An antibody Fv against a RelE/ParE family toxin

The surface this antibody covers combines a strand near the target's N-terminus, the loop leading into it, and neighbouring helices. The strand offers backbone hydrogen bonds, while the helices present a mixture of hydrophobic and charged side chains. The target is a RelE/ParE family toxin from a type II toxin-antitoxin system of Alphaproteobacteria.

Target sequence: MQPPVNVLQACFYMSKSGRQPVREWLLEMTREDRPTIGEDIKTLEYCWPVGMPRCRAIKGVRHMYEVRSNISDGRTARVLFLLNGGQMVLLHGFLK

Starting design: VH: EVQLVESGGGLVQPGGSLRLSCAASGFSLLYYNMHWVRQAPGKGLEWVASISPIFGYYSYADSVKGRFTISADTSKNTAYLQMNSLRAEDTAVYYCARDLGQGLLRNALAYWGQGTLVTVSS VL: DIQMTQSPSSLSASVGDRVTITCRASQSINNNLAWYQQKPGKAPKLLIYSASSLQSGVPSRFSGSRSGTDFTLTISSLQPEDFATYYCQQNFSLPLTFGQGTKVEIK

In silico complex, binder last:
Amino acid sequence: MQPPVNVLQACFYMSKSGRQPVREWLLEMTREDRPTIGEDIKTLEYCWPVGMPRCRAIKGVRHMYEVRSNISDGRTARVLFLLNGGQMVLLHGFLK
Amino acid sequence: EVQLVESGGGLVQPGGSLRLSCAASGFSLLYYNMHWVRQAPGKGLEWVASISPIFGYYSYADSVKGRFTISADTSKNTAYLQMNSLRAEDTAVYYCARDLGQGLLRNALAYWGQGTLVTVSS
Amino acid sequence: DIQMTQSPSSLSASVGDRVTITCRASQSINNNLAWYQQKPGKAPKLLIYSASSLQSGVPSRFSGSRSGTDFTLTISSLQPEDFATYYCQQNFSLPLTFGQGTKVEIK
Repeated sequence: MQPPVNVLQACFYMSKSGRQPVREWLLEMTREDRPTIGEDIKTLEYCWPVGMPRCRAIKGVRHMYEVRSNISDGRTARVLFLLNGGQMVLLHGFLK
Repeated sequence: EVQLVESGGGLVQPGGSLRLSCAASGFSLLYYNMHWVRQAPGKGLEWVASISPIFGYYSYADSVKGRFTISADTSKNTAYLQMNSLRAEDTAVYYCARDLGQGLLRNALAYWGQGTLVTVSS
Repeated sequence: DIQMTQSPSSLSASVGDRVTITCRASQSINNNLAWYQQKPGKAPKLLIYSASSLQSGVPSRFSGSRSGTDFTLTISSLQPEDFATYYCQQNFSLPLTFGQGTKVEIK
């Protein structure tokens, strides 16, 4: 029996100044909602490809996707990422 | 400056419990993942557990699953390893380490504490 | 689990020698490999991450390289403070795994 092997490796985009926008955005989220977002990203690492409703390709931008998480108060957290050579580079997070 | 200080090691009988602490300074636990790595006397390094404090999730080596619990208290900037049902083969120096923070849990371990000795002996 | 096999287990060398240590992964791990130095009674110290990236504060005589699943740590000119045990570690998948170590001793 073999343990599952990740398909993608998620990483936080880091600007030249050392800022990590998605990490900074996560620090604004509640302690209740962060684990939900993290688990959805982890699911993409092990289960890629993943389609709607969890993951959406961004129309008109090659290799860009959005992972979606159902969080508290009926809101959806969205994290924009770029696929680059097996890396899932987390670029931007927002709420809808 | 980044510092990690482990405490809580000692002598315990098989079946006993210990709680290790890793007090961090010079950075916030919310920005990095924390890991426990152990080294039996005269032996190599063995990964034990990891935690991502920002996400609140964790992973364990098979040899300790169900017996050890990793946790973090971000208000005290401290990580913990609760060790229950201890066995002779758990005897080791236990190091806490902070990773580079690039990925979720699968990162190189950039900063290490000096370790705390756990001896499990009848 | 991904096994990391180091060679040699030990070596003897003189100050000034070029020292090469090899680590082989049991499967592809891309560049997800780190090298650590450990002196007796001390914690490990990160030298190299991502196969070839030098950690801040580490002397430039240390370098890392990859060929497929074979990884090499090179010390271009061994110094007295370099006598230690060296470990590789993969960070491609959980569980994180280390090589068994290579002890570098004075000849």

All structures and shifts in binding described here come from computation, not experiment. Binder residues carry H: for the heavy chain or L: for the light chain, and target residues have no prefix. Numbering runs sequentially along each chain instead of following an antibody scheme.

At the start, CDR-H3 meets the strand: H:Gln102 pairs its backbone with that of Phe12, and H:Leu104 rests against Ala10, Phe12 and the helical Glu45. CDR-H1 and CDR-H2 cover the helices around Arg23, Leu26, Leu27 and Gly38, while the light chain reaches Val5 and Gln9. Each trial modifies the current lead, meaning the best design so far.

Trial 1. The variant with phenylalanine in place of H:Leu105 looks, in prediction, like a better binder than the starting design. The leucine, in CDR-H3, has no consistent partner, whereas the ring lies against Gly38, Lys42 and Glu45 along one helical face. Glycine has no side chain, which plausibly leaves room for a broad ring. H:Tyr57 also gains hydrogen bonds to the target backbone, although some contacts disappear elsewhere. This variant becomes the current lead.

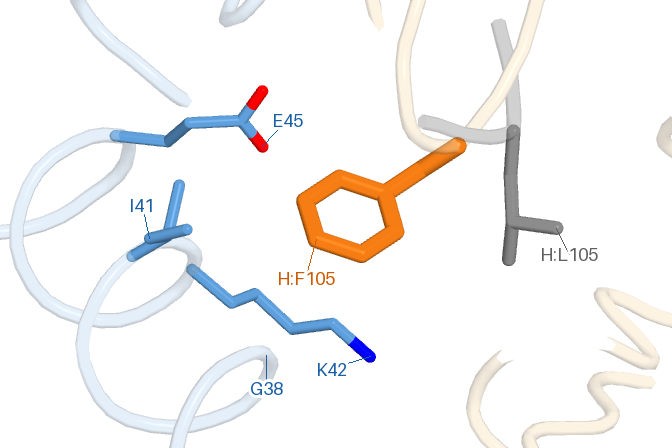
Phenylalanine (orange) in place of H:Leu105 (gray), with target residues Gly38, Ile41, Lys42 and Glu45 in blue. Only one of the repeated predictions is pictured each time, with dashes for its possible hydrogen bonds; only those that persist from model to model count as bonds in the text.

Trial 2. Isoleucine in place of H:Leu104 is predicted to be neutral for binding relative to the current lead. Both isomers make a backbone hydrogen bond with Ala10 and nestle among Ala10, Cys11, Phe12 and Leu90. Isoleucine gives up Ile41, but H:Phe105 picks up that contact, which may balance the exchange. Leucine stays.

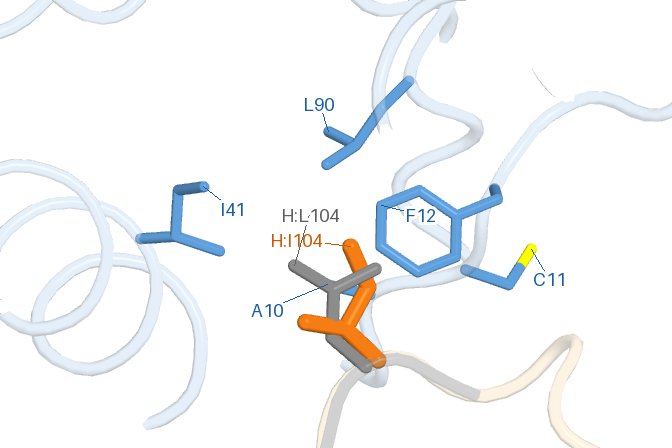
Isoleucine in place of H:Leu104, with Ala10, Cys11, Phe12, Ile41 and Leu90.

Trial 3. Isoleucine in place of H:Arg106 appears inconsequential for predicted binding. This CDR-H3 arginine forms a salt bridge with Glu45, while isoleucine only grazes Gln9. The bridge may be worth little, as is common when water competes for the charges, or a new hydrogen bond from L:Ser93 to the Asn6 backbone may compensate. Arginine is retained.

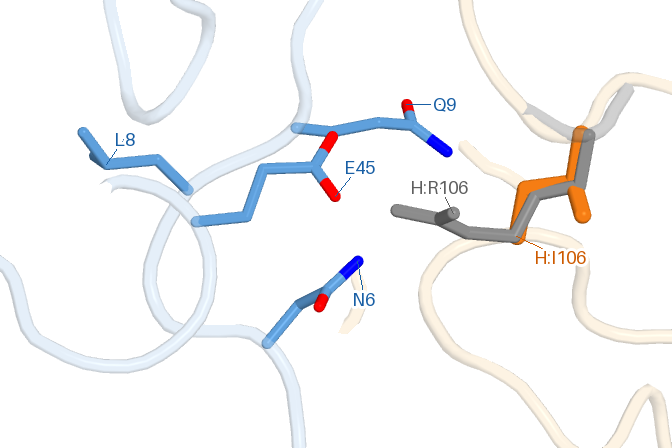
Isoleucine in place of H:Arg106, with Asn6, Leu8, Gln9 and Glu45.

Trial 4. Tryptophan in place of H:Phe55, threonine in place of H:Gly101 and tyrosine in place of H:Phe105: predicted binding is sharply down against the current lead. In the lead, H:Phe55 of CDR-H2 touches Leu26, Arg34 and Gly38, the H:Gly101 backbone in CDR-H3 hydrogen-bonds to Arg23, and H:Phe105 lies along its helix. The variant cannot be placed reliably, so its contacts are unknown. Every change adds bulk, which suggests crowding, but none can be blamed individually and none is kept.

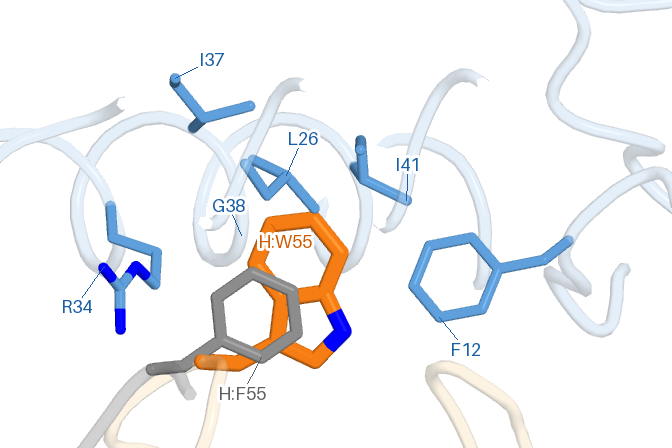
Tryptophan in place of H:Phe55, with Phe12, Leu26, Arg34, Gly38 and Ile41.

Trial 5. The variant with valine in place of H:Gly101, phenylalanine in place of H:Gly103 and asparagine in place of L:Ser93 is modelled as a far worse binder than the current lead. Beforehand, H:Gly101 bonds to Arg23, H:Gly103 brushes Ala10 and Cys11, and L:Ser93 in CDR-L3 has no lasting contact. Afterwards, no trustworthy arrangement of the complex emerges. Glycine allows tight approaches and unusual backbone angles, so CDR-H3 may need at least one of these two. The lead stands.

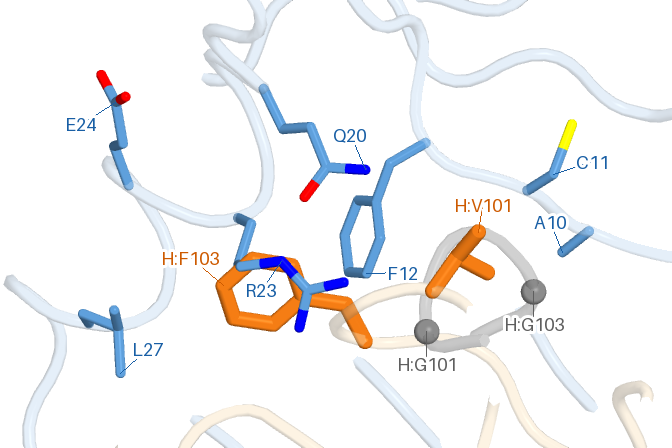
Phenylalanine in place of H:Gly103 and valine in place of H:Gly101, overlaid on the earlier design's pose, with Ala10, Cys11, Phe12, Gln20 and Arg23.

Trial 6. Leucine in place of H:Phe55, isoleucine in place of H:Tyr57 and asparagine in place of H:Gly103 are together expected to benefit binding relative to the current lead. In CDR-H2, leucine keeps Leu26 and Gly38 but loses Arg34. Isoleucine still meets Gly38 and Glu39, without the tyrosine's hydrogen bonds or its reach to Pro35 and Lys42. Asparagine only skims the strand. Since contacts are mostly lost, they do not explain the gain, though aromatic rings seem dispensable at these CDR-H2 positions. All three changes carry forward.

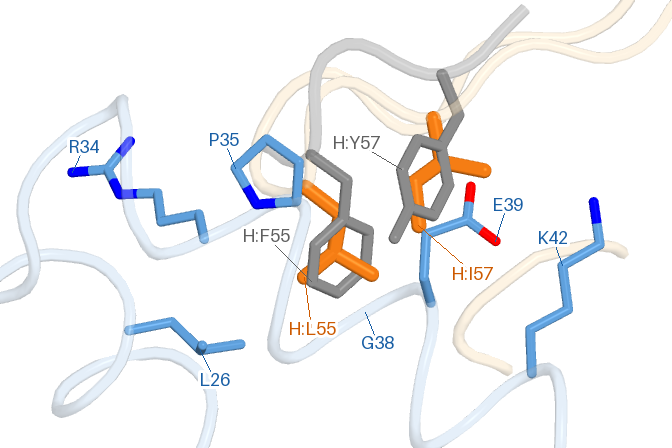
Isoleucine in place of H:Tyr57 and leucine in place of H:Phe55, with Leu26, Arg34, Pro35, Gly38, Glu39 and Lys42.

Trial 7. Aspartate in place of H:Asn103, with histidine in place of L:Gln27, appears to make no difference to computed binding. Where asparagine lightly touches the strand, aspartate brings a negative charge near Glu45. In CDR-L1, histidine leans on Val5 just as glutamine does. Any repulsion is presumably small or offset by the shifting light-chain contacts. Neither change is adopted.

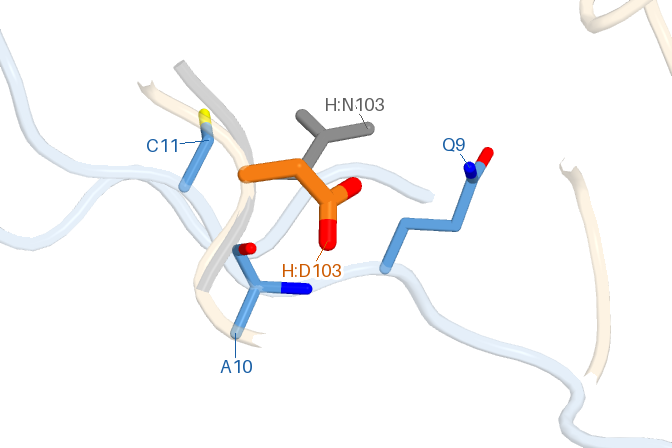
Aspartate in place of H:Asn103, with Gln9, Ala10 and Cys11.

Trial 8. Leucine in place of H:Gly101: predicted binding falls far below that of the current lead. The glycine makes only glancing contact with Arg23 in this lead, yet the variant has no dependable bound position. Because this change comes alone, it suggests that glycine matters for its small size or flexibility. That also fits trials 4 and 5, which put threonine and valine here. Glycine stays.

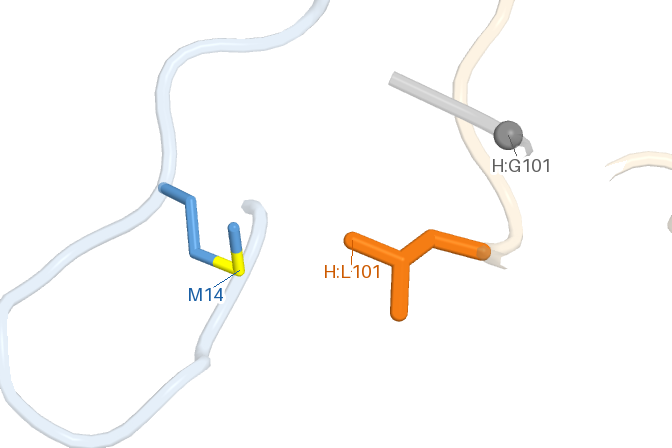
Leucine in place of H:Gly101, with Met14.

Trial 9. The variant with arginine in place of H:Ile54 looks, by prediction, like a much worse binder than the current lead. This CDR-H2 isoleucine sits against Arg23, Leu26 and Leu27, while the arginine variant's placement is too uncertain to interpret. A long, positive side chain probably suits neither the hydrophobic leucines nor the like charge of Arg23. The change is dropped.

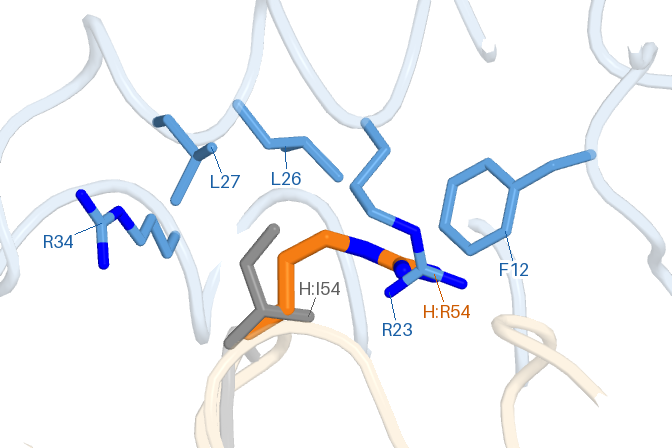
Arginine in place of H:Ile54, overlaid on the earlier design's pose, with Arg23, Leu26, Leu27 and Arg34.

Trial 10. Tryptophan in place of H:Tyr31, leucine in place of H:Asn103 and tyrosine in place of H:Leu104 are predicted to be highly detrimental relative to the current lead. In the lead, H:Tyr31 of CDR-H1 engages Arg23, H:Asn103 skims the strand, and H:Leu104 occupies the hydrophobic patch between the strand and Ile41. The variant yields no convincing complex. Burying a large ring and its hydroxyl in that patch could be costly, but the three effects cannot be separated. All are discarded.

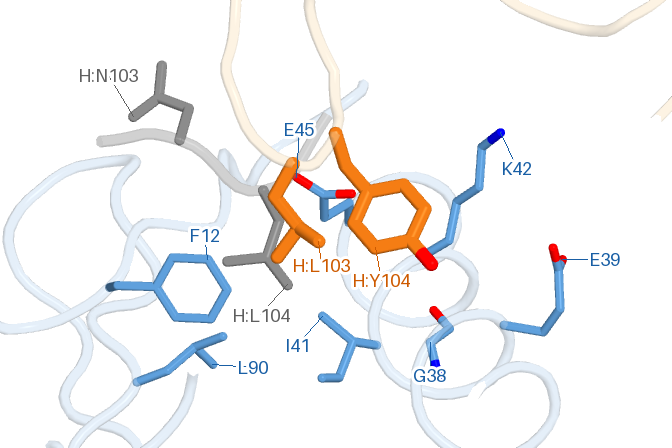
Tyrosine in place of H:Leu104 and leucine in place of H:Asn103, with Phe12, Gly38, Ile41, Glu45 and Leu90.

Trial 11. Phenylalanine in place of H:Leu104 appears detrimental to modelled binding. The backbone bond to Ala10 survives, and the ring keeps most of leucine's partners, trading Cys11 for Leu26. However, L:Asn32 and L:Asn91 lose their hydrogen bonds to Gln9. The larger side chain may fit locally while nudging the light chain out of position. Leucine remains.

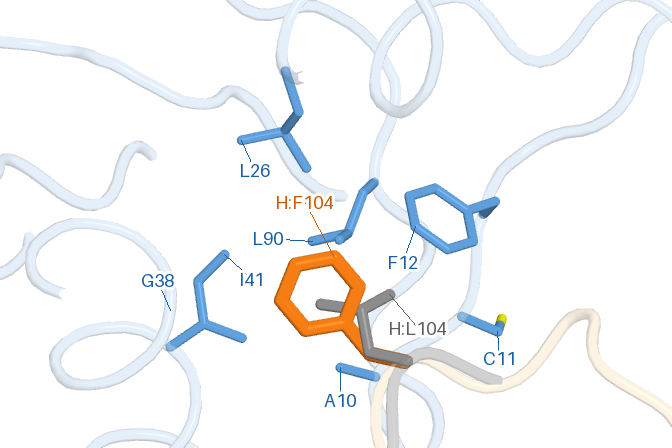
Phenylalanine in place of H:Leu104, with Ala10, Cys11, Phe12, Leu26, Ile41 and Leu90.

Trial 12. Glutamine in place of H:Phe105: computed binding is down against the current lead. Glutamine still touches Lys42 and replaces the ring's packing against Glu45 with a hydrogen bond, while H:Leu104 loses Cys11 and Leu90. With leucine also faring less well here, a flat nonpolar face seems to suit this helix better than a flexible chain. Phenylalanine stays.

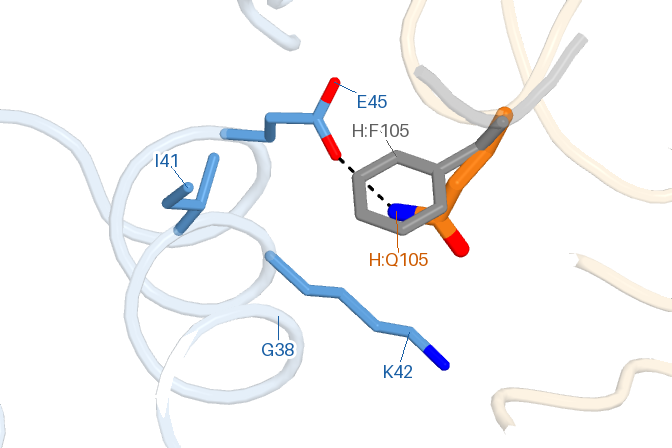
Glutamine in place of H:Phe105, with Gly38, Ile41, Lys42 and Glu45.

Trial 13. The variant with phenylalanine in place of H:Tyr31 and tyrosine in place of H:Arg106 is predicted to be a far worse binder than the current lead. H:Phe31 preserves the backbone bond to Arg23 but shifts its packing to Leu27. H:Tyr106 forfeits the Glu45 salt bridge and only brushes Asn6, Gln9, Lys42 and Tyr46. Trial 3 loses that bridge without penalty, so its loss alone is an unlikely explanation. The new ring's bulk or the missing H:Tyr31 hydroxyl may matter. Neither change is kept.

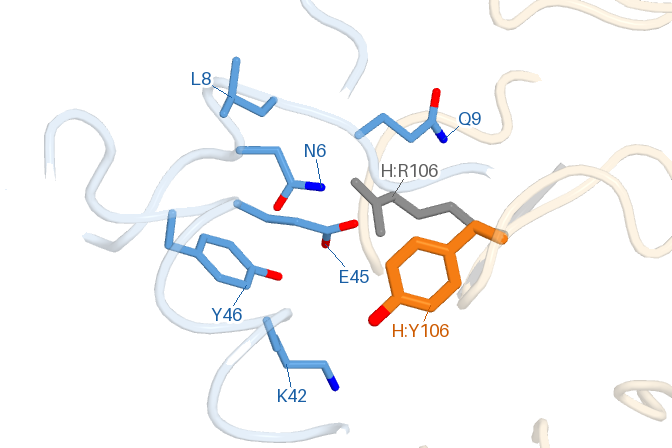
Tyrosine in place of H:Arg106, with Asn6, Gln9, Lys42, Glu45 and Tyr46.

Trial 14. Tyrosine in place of L:Asn30 and tyrosine in place of L:Asn91 are together expected to improve binding over the current lead. L:Asn30 in CDR-L1 has no regular partner, whereas tyrosine reaches Gly85 and Gly86, a loop whose exposed backbone can accommodate a flat ring. In CDR-L3, L:Tyr91 keeps the existing backbone bond to Gln9. Elsewhere, CDR-H2 gains contact with Arg34 and H:Gly101 bonds to Gln20, while H:Leu104 loses Cys11 and Leu90. The new loop contact is a plausible cause, though neither change is tested alone. Both carry forward.

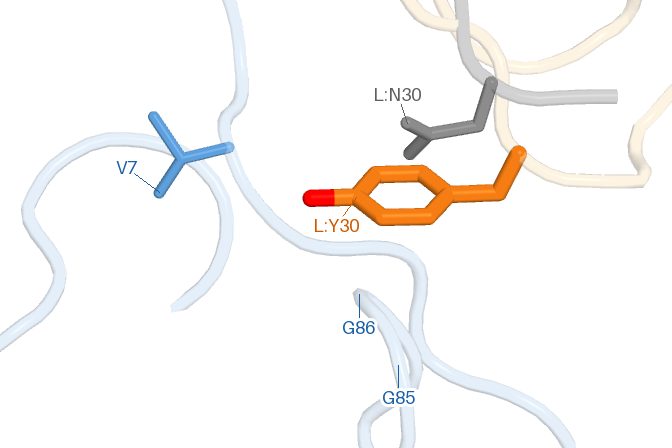
Tyrosine in place of L:Asn30, with Val7, Gly85 and Gly86.

Trial 15. Isoleucine in place of H:Leu55, phenylalanine in place of H:Leu104 and serine in place of H:Arg106 appear harmful to predicted binding. Isoleucine keeps Arg34 but lets go of Leu26 and Gly38, which the new phenylalanine now reaches. Serine bonds to Gln9 through its backbone but lacks arginine's packing there and its bridge to Glu45. The result agrees with trial 11, although any of the three could contribute. The lead is unchanged.

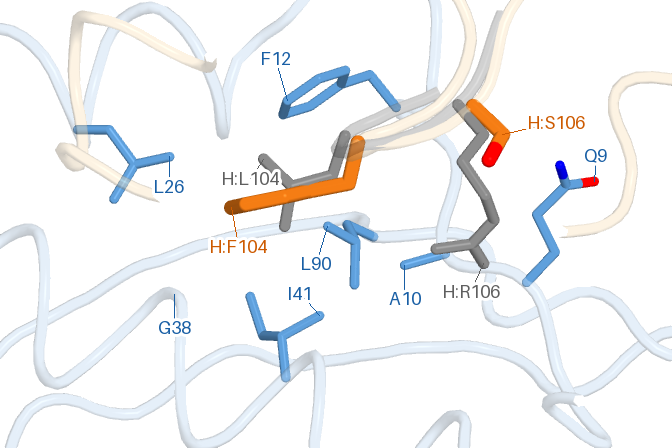
Phenylalanine in place of H:Leu104 and serine in place of H:Arg106, with Gln9, Ala10, Phe12, Leu26, Gly38 and Ile41.

The best design overall is the one from trial 14, which carries H:Leu55, H:Ile57, H:Asn103, H:Phe105, L:Tyr30 and L:Tyr91. It is predicted to bind far better than the start, and its interface is modelled with confidence.

Final design: VH: EVQLVESGGGLVQPGGSLRLSCAASGFSLLYYNMHWVRQAPGKGLEWVASISPILGIYSYADSVKGRFTISADTSKNTAYLQMNSLRAEDTAVYYCARDLGQNLFRNALAYWGQGTLVTVSS VL: DIQMTQSPSSLSASVGDRVTITCRASQSIYNNLAWYQQKPGKAPKLLIYSASSLQSGVPSRFSGSRSGTDFTLTISSLQPEDFATYYCQQYFSLPLTFGQGTKVEIK

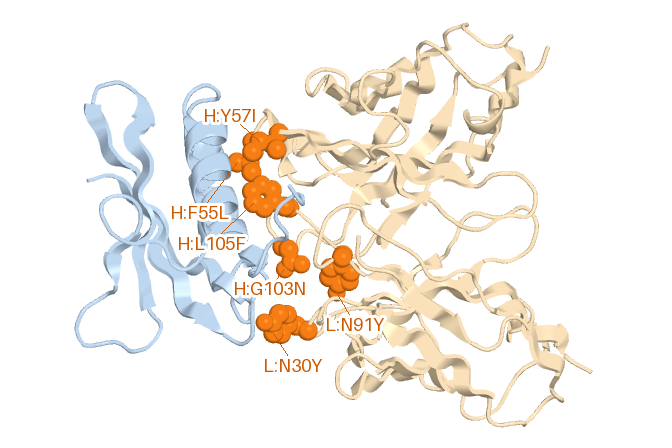
The whole final complex, with the target pale blue, the binder pale orange and the side chains that differ from the start as orange spheres.

Against this target, the predictions favor a CDR-H3 that pairs its backbone with the strand, H:Gln102 with Phe12 and H:Leu104 with Ala10. They favor glycine at H:101, leucine or isoleucine at H:104 for the hydrophobic patch, and phenylalanine at H:105 against Gly38, Lys42 and Glu45. Arginine at H:106 reaches Gln9 and Glu45, although isoleucine is tolerated in an earlier lead.

Around this core, they favor aliphatic side chains at H:54, H:55 and H:57 over the helices, and a light chain that holds Asn6 through Gln9 and extends a tyrosine to Gly85 and Gly86. Support for H:Leu55, H:Ile57, H:Asn103 and the two light-chain tyrosines comes only from combined changes. The clearest things to avoid, each predicted to weaken binding on its own, are a bulky side chain at H:101, arginine at H:54, phenylalanine at H:104 and glutamine in place of the ring at H:105.